Substitutions in a minibinder against a Flavobacterium RES domain protein

The target is a RES domain-containing protein from Flavobacterium, and the sequence used may cover just one of its domains. The site is a largely helical patch with adjoining loops, mixing hydrophobic and charged side chains.

Target sequence: MITVYNIRLEKYAGTLEASGRANRWNRQDEFVLYGASHISLAALELLAGTSLKPLAGKYVVLEIAIDVTDFARVDPRKLPENWRHVDAYADLQKLGSRWYQSKIDLVLQVPSAVVPYEYNYLVDTKHPDFAMRCRILRQLPFDFDNRFVAKNENK

The starting binder is a helical miniprotein of 80 residues: SEEEEIAKLLHEIDELEDKALKIALELREKGNSDGVNALMKIIFEQMLEVVAGGNTPEELRKIIETLRKIIEELEEKQKQ

Predicted complex (target, then binder):
Amino acid sequence: MITVYNIRLEKYAGTLEASGRANRWNRQDEFVLYGASHISLAALELLAGTSLKPLAGKYVVLEIAIDVTDFARVDPRKLPENWRHVDAYADLQKLGSRWYQSKIDLVLQVPSAVVPYEYNYLVDTKHPDFAMRCRILRQLPFDFDNRFVAKNENK
Amino acid sequence: SEEEEIAKLLHEIDELEDKALKIALELREKGNSDGVNALMKIIFEQMLEVVAGGNTPEELRKIIETLRKIIEELEEKQKQ
Repeated sequence: MITVYNIRLEKYAGTLEASGRANRWNRQDEFVLYGASHISLAALELLAGTSLKPLAGKYVVLEIAIDVTDFARVDPRKLPENWRHVDAYADLQKLGSRWYQSKIDLVLQVPSAVVPYEYNYLVDTKHPDFAMRCRILRQLPFDFDNRFVAKNENK
Repeated sequence: SEEEEIAKLLHEIDELEDKALKIALELREKGNSDGVNALMKIIFEQMLEVVAGGNTPEELRKIIETLRKIIEELEEKQKQ
């Protein structure tokens, strides 16, 4: 069993559904949940997705249990030097799409482009085993430190 | 040119991977999944090698040969 973390706005905290929006490792209409290995990594991933400008609103950390003994892996040593750049997206999305379409492994471990010595865990939310093996353990209130929040004192 | 040959070989690899995936999904949908997962995991590892880049035409031809053998095995399973 592995535990992964996803930080999202409170209004989206009630389900583990994925948006199907394209990302580094999945194409459009592939329903992949990204879980970070640590809460701190999940926070950095969210900040990177917002161009380092935290969104207004209440966030929660989803602590997610995944009942698996093994998973597919992308070895970062096998990736091209530019894998963290947007120019590599087509190649990475192809790789992730093959994992997703095969329906073999529920989870694909990938290196984080934000902290490349740490991992994100992609979860195929359309995999036959998803409902049986994945559950929310906890929803933890999360506020970004005020040094990350845009300061607009005239509001 | 070597660049044109590499591009042609990469395109063929893409086509063979798509074919293998299609057959594998059909086999699993019909409940005939014996050995399919192992074959598809080999394909995934080859994709990692291709994504790494820097492959020679000879290396790409070896990948194509392996993909063709995997497809032959998958097609044999369809006949059962």

Nothing here is measured: the structures are predicted, and each effect on binding is a computed judgment of the modelled interface. Every mutant is made from, and compared with, the current lead, which at first is the starting binder. All substitutions are in the binder.

What happens with Met40Ala in helix 2 and Glu73Lys in helix 3?

Result: The calculation strongly disfavors the pair. Ala40 still touches target Ile104, as methionine did, and binder position 73 has no steady contact either way. Helix 1 rearranges its contacts, gaining some but losing the salt bridge from Glu17 to target Lys94 and the hydrogen bond from Arg28 to the backbone of target Ser102. Those losses may matter, but neither substitution can be singled out.

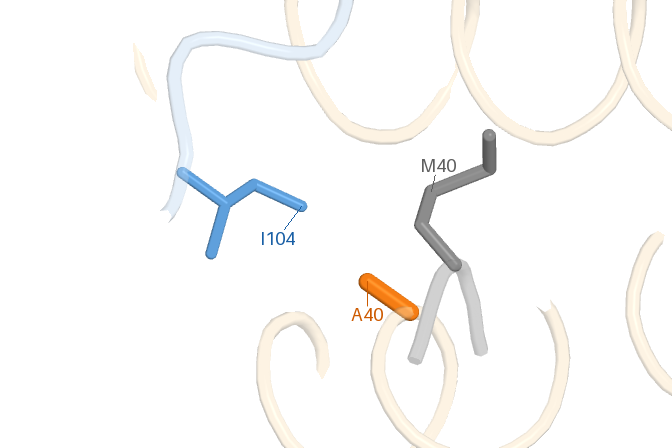
Met40Ala beside target Ile104, with the old side chain in gray, the new one in orange and target residues in blue. Each close-up shows one of several predicted models, with close polar atoms joined by dashes; the discussion ignores those that don't recur across predictions.

How does a mutant with Lys41His and Leu48Trp, both in helix 2, compare?

Result: Predicted binding is much weaker, and the model cannot place the binder reliably. In the lead, Leu48 rests against target Val74 and Leu95, while Lys41 only grazes target Ile104 and Asp105. Tryptophan may be too bulky for that hydrophobic spot, though the histidine could also contribute.

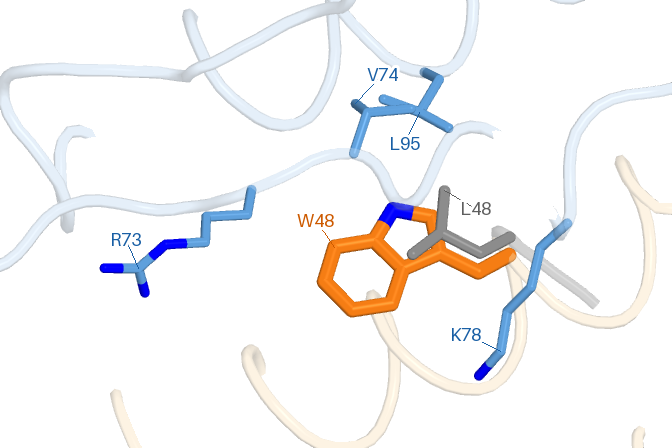
Leu48Trp with target Arg73, Val74, Lys78 and Leu95.

What does Met47Thr do in helix 2?

Result: It is predicted to strengthen binding, and this mutant becomes the current lead. Threonine keeps methionine's contacts with target Lys94, Leu95 and Arg98. Nearby, binder Phe44 gains target Trp99, while binder Leu48 loses target Val74. The change may let the helix settle differently around Phe44, but the contacts do not establish a cause.

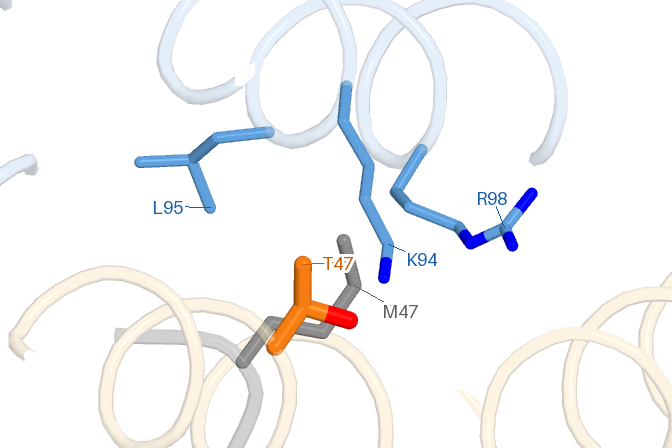
Met47Thr with target Lys94, Leu95 and Arg98.

Can glutamine stand in for arginine in helix 1, as Arg28Gln?

Result: This mutant is disfavored by the calculation. In the current lead, Arg28 lies against target Lys103 and hydrogen-bonds to its backbone, whereas glutamine only brushes target Ser102 and Ile104. Arginine's reach and hydrogen-bond donors probably suit the exposed backbone of this loop.

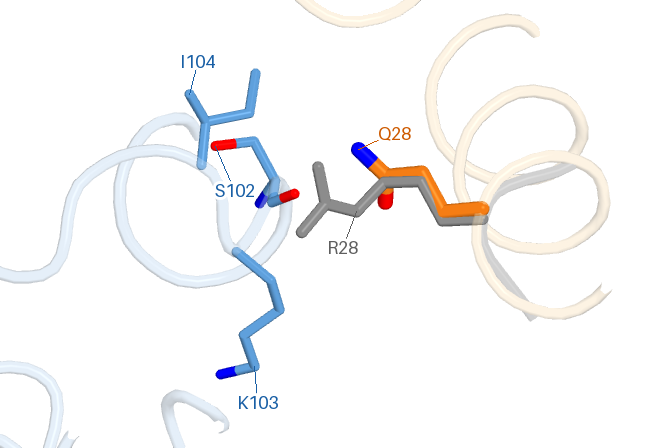
Arg28Gln with target Ser102, Lys103 and Ile104.

What follows from combining Asp18Ser in helix 1 with Phe44Tyr in helix 2?

Result: The pair is predicted to weaken binding greatly, and no dependable complex emerges. Asp18 had formed a salt bridge with target Arg98, and Phe44 had nestled against target Leu95, Trp99 and Leu108. Serine removes the charge and tyrosine brings a hydroxyl into hydrophobic surroundings, so either could be responsible.

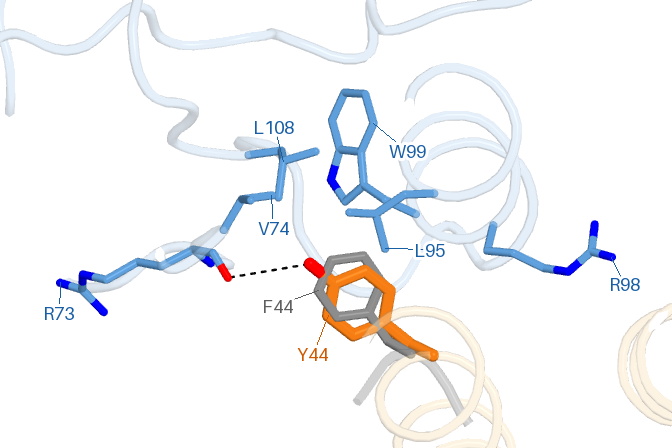
Phe44Tyr with target residues including Leu95, Arg98, Trp99 and Leu108.

How do Phe44Met and Val51Ala fare together in helix 2?

Result: They are heavily disfavored by the calculation, which leaves the binder's position uncertain. The mutant gives up the ring that meets target Leu95, Trp99 and Leu108, and trims the valine that meets target Pro80 and Asp91. Poorer packing at one or both places is a plausible cause.

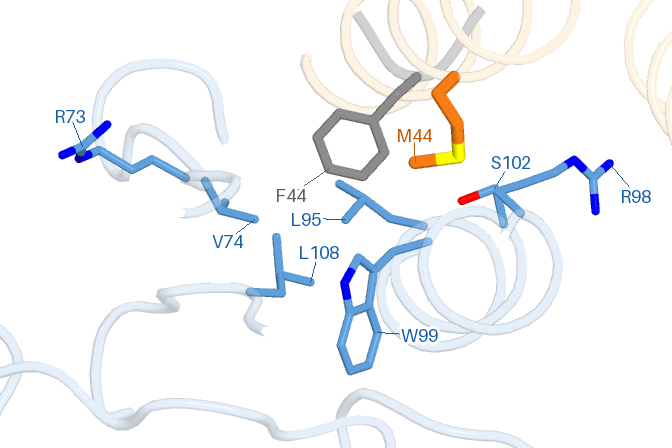
Phe44Met with target residues including Leu95, Arg98, Trp99 and Leu108.

What is the effect of Ile43Val in helix 2 with Ala52Lys in the loop after it?

Result: The calculation favors this mutant, and both substitutions pass into the current lead. Binder position 43 has no steady target contact before or after. Ala52 had only skimmed target Lys78 and Pro80, while the longer lysine lies against Lys78, presumably through its hydrocarbon stem. Meanwhile, binder Thr47 loses target Arg98 and binder Val51 loses target Pro80. The new packing may help, but its share is not isolated.

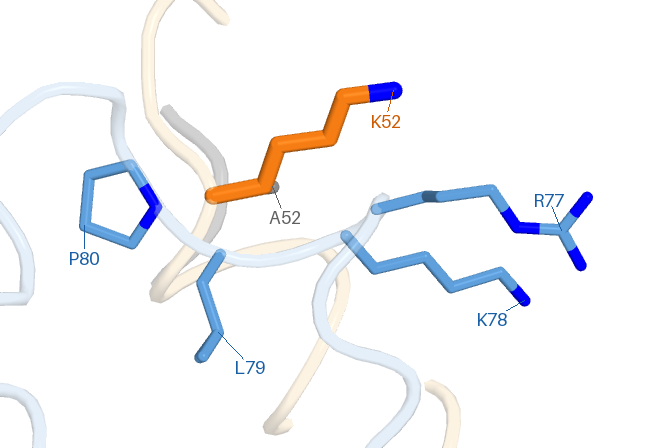
Ala52Lys with target Arg77, Lys78, Leu79 and Pro80.

What about Val51Phe and Lys52Glu, where helix 2 runs into that loop?

Result: Predicted binding is essentially unchanged, so the current lead stays. Val51 had touched only target Asp91, while phenylalanine also reaches target Leu79, Pro80, Leu92 and Leu95. Glu52 rests on target Lys78 as lysine did, but binder Glu45 loses its salt bridge to that residue and binder Leu48 loses contact with it. Gains and losses may cancel here.

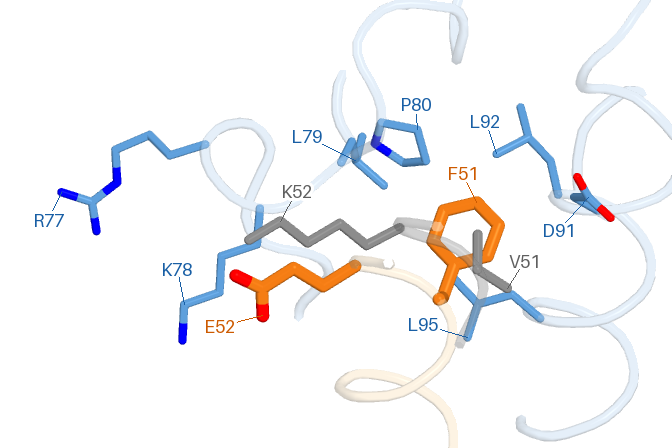
Val51Phe and Lys52Glu with target Lys78, Leu79, Pro80, Asp91, Leu92 and Leu95.

How does helix 1 respond to Asp18Asn and Leu21Phe?

Result: Binding is predicted to weaken. Asn18 makes a neutral hydrogen bond to target Arg98 in place of the salt bridge. Phe21 keeps leucine's contacts with target Gln101 and Ser102 and adds Arg98, while binder Phe44 loses target Leu108. The missing negative charge is a reasonable suspect, although the larger ring may also disturb the fit.

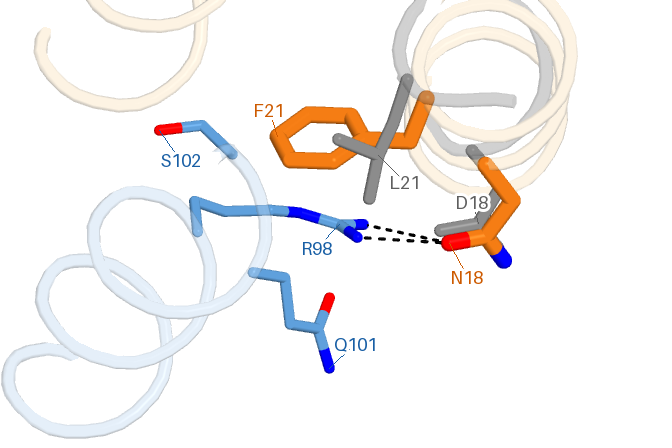
Leu21Phe and Asp18Asn with target Arg98, Gln101 and Ser102.

What comes of Arg28Ala in helix 1 with Leu48Met in helix 2?

Result: The calculation disfavors the mutant by a wide margin and finds no convincing binding arrangement. Alanine cannot supply Arg28's hydrogen bonds to the backbone of target Ser102 and Lys103, a loss in keeping with the glutamine result. The flexible methionine may also fit target Lys78 and Leu95 less well than Leu48 does.

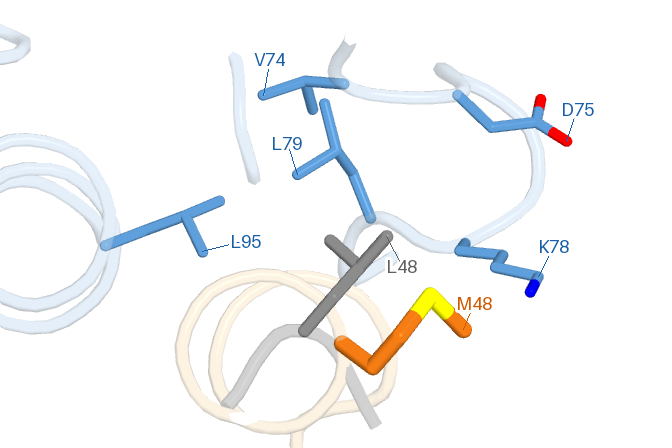
Leu48Met, laid onto the earlier design's pose, with target Val74, Lys78, Leu79 and Leu95.

Where do Leu25Asn and Arg28Met, both in helix 1, leave the design?

Result: They are predicted to weaken binding. Binder residue 25 only grazes target Gln101 and Ser102 in either form. Met28 still leans on target Ile104 but loses arginine's backbone hydrogen bonds, which suggests that a long side chain alone is not enough here.

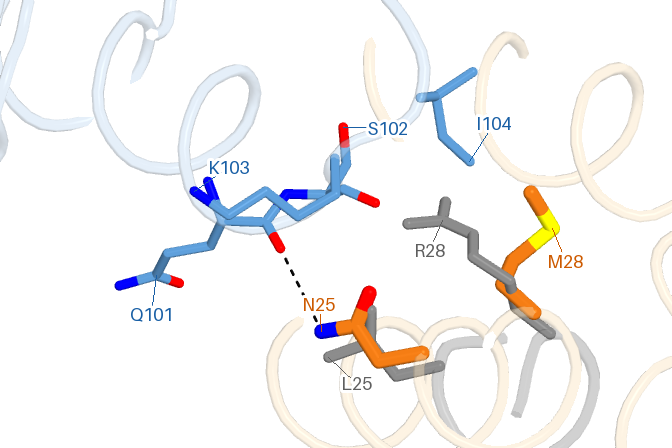
Arg28Met and Leu25Asn with target Gln101, Ser102, Lys103 and Ile104.

What happens when the loop after helix 2 takes Lys52Pro and Asn55Leu?

Result: Predicted binding falls sharply, with no trustworthy model of the complex. Lys52 had rested on target Lys78, and Asn55 had no steady target contact. Proline restricts the backbone and asparagine often supports turns, so either substitution might distort the loop.

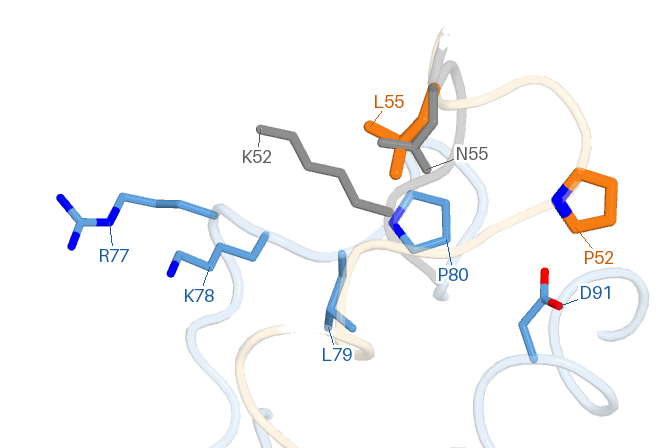
Lys52Pro and Asn55Leu, laid onto the earlier design's pose, with target Lys78, Leu79, Pro80 and Asp91.

How does Leu25Asn in helix 1 fare alongside Thr47Arg in helix 2?

Result: The pair is favored by the calculation and is carried forward as the current lead. Asn25 makes only glancing contact with target Gln101. Arg47 keeps threonine's packing against target Lys94 and Leu95 and extends to Arg98, despite bringing like charges together. Binder Glu17 and Phe44 also gain target Arg98, and binder Lys41 replaces Met40 against target Ile104, while binder Glu45 and Leu48 lose target Lys78. Added packing may outweigh the repulsion, but neither substitution is tested alone.

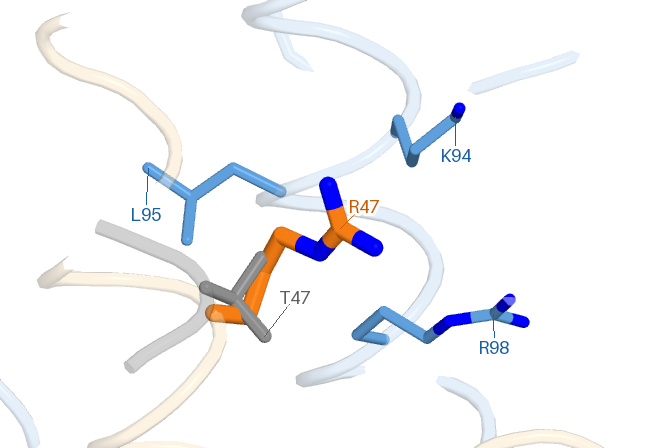
Thr47Arg with target Lys94, Leu95 and Arg98.

What does Phe44Met do by itself in helix 2?

Result: It is predicted to weaken binding severely. Phenylalanine had spanned target Leu95, Arg98, Trp99, Ile104 and Leu108, while methionine retains only Arg98 and Trp99. With no accompanying substitution, this is good evidence that the broad, nonpolar ring suits the pocket.

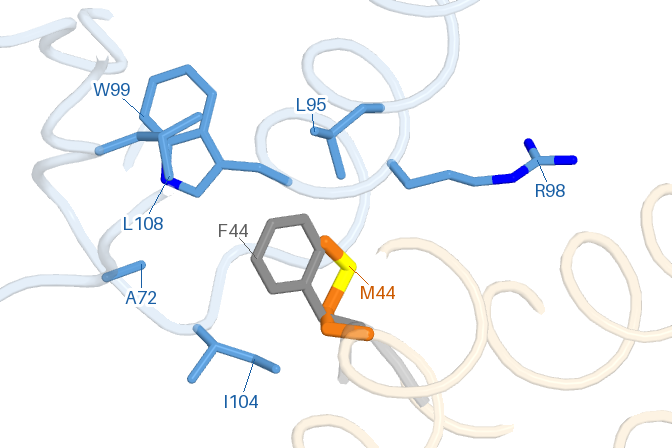
Phe44Met with target Leu95, Arg98, Trp99, Ile104 and Leu108.

What is the effect of shortening Asn37 and Met40 in helix 2, as Asn37Ala and Met40Ala?

Result: The calculation disfavors the mutant. Ala37 skims target Ile104, where asparagine skimmed both Lys103 and Ile104, and Ala40 keeps methionine's contact with target Ser102. Binder Lys41 loses its salt bridge to target Asp105, which may contribute, but the small local changes offer little explanation.

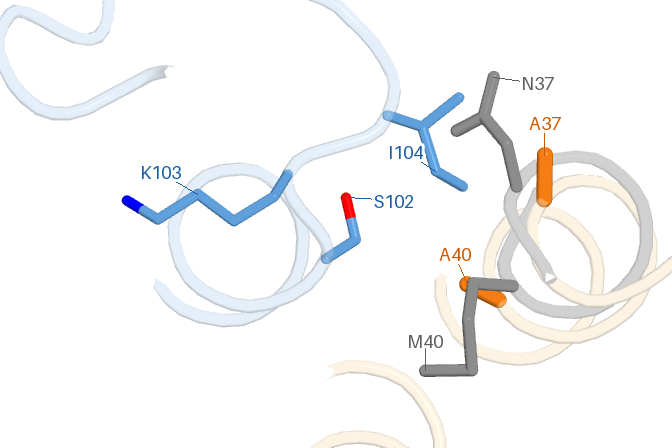
Met40Ala and Asn37Ala with target Ser102, Lys103 and Ile104.

How does Asn37Ala in helix 2 behave with Ser33Tyr in the preceding loop?

Result: This mutant is strongly disfavored by the calculation. Neither form of binder residue 33 contacts the target steadily, and Ala37 now sits against target Ile104. Further off, binder Asp18 loses its salt bridge to target Arg98, binder Leu21 loses target Ser102, and binder Lys41 loses target Ile104. The binder may have shifted, for reasons the contacts leave unclear.

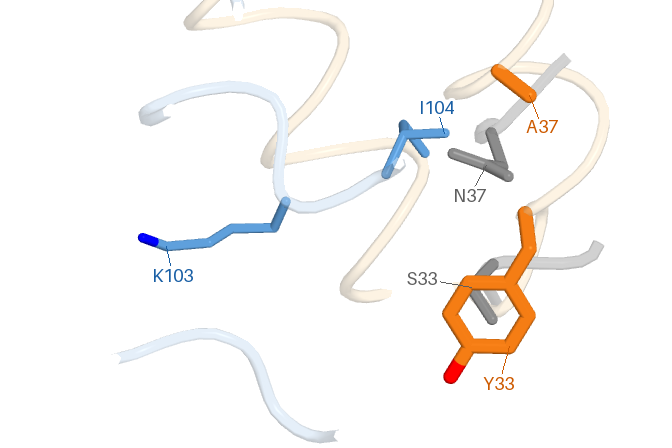
Asn37Ala and Ser33Tyr with target Lys103 and Ile104.

The best design overall carries Leu25Asn, Ile43Val, Met47Arg (by way of threonine) and Ala52Lys. The calculation favors it far above the starting binder and models its interface with confidence.

Final sequence: SEEEEIAKLLHEIDELEDKALKIANELREKGNSDGVNALMKIVFEQRLEVVKGGNTPEELRKIIETLRKIIEELEEKQKQ

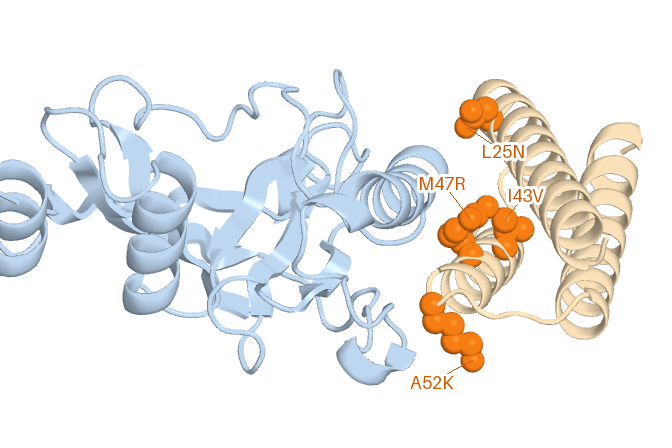
The final complex, with the target in pale blue, the binder in pale orange and side chains that differ from the start as orange spheres.

For this target, the predictions most clearly favor phenylalanine at binder position 44, against target Leu95, Trp99, Ile104 and Leu108, and arginine at binder position 28, bonding to the backbone around target Ser102 and Lys103. Paired substitutions also argue, less directly, for keeping binder Asp18 opposite target Arg98, Leu48 against target Leu95, and Met40 and Asn37 near target Ile104. Acidic binder residues at 14 and 17 complement target Lys94 and Arg98 in the final model.

Binder position 47 packs against target Lys94 and Leu95, where threonine is favored over methionine and arginine appears in the best design. Binder positions 51 and 52 accept either valine with lysine or phenylalanine with glutamate. The predictions advise against replacing Phe44 or Arg28 and, more tentatively, against neutralizing Asp18, putting tryptophan at 48 or putting proline at 52.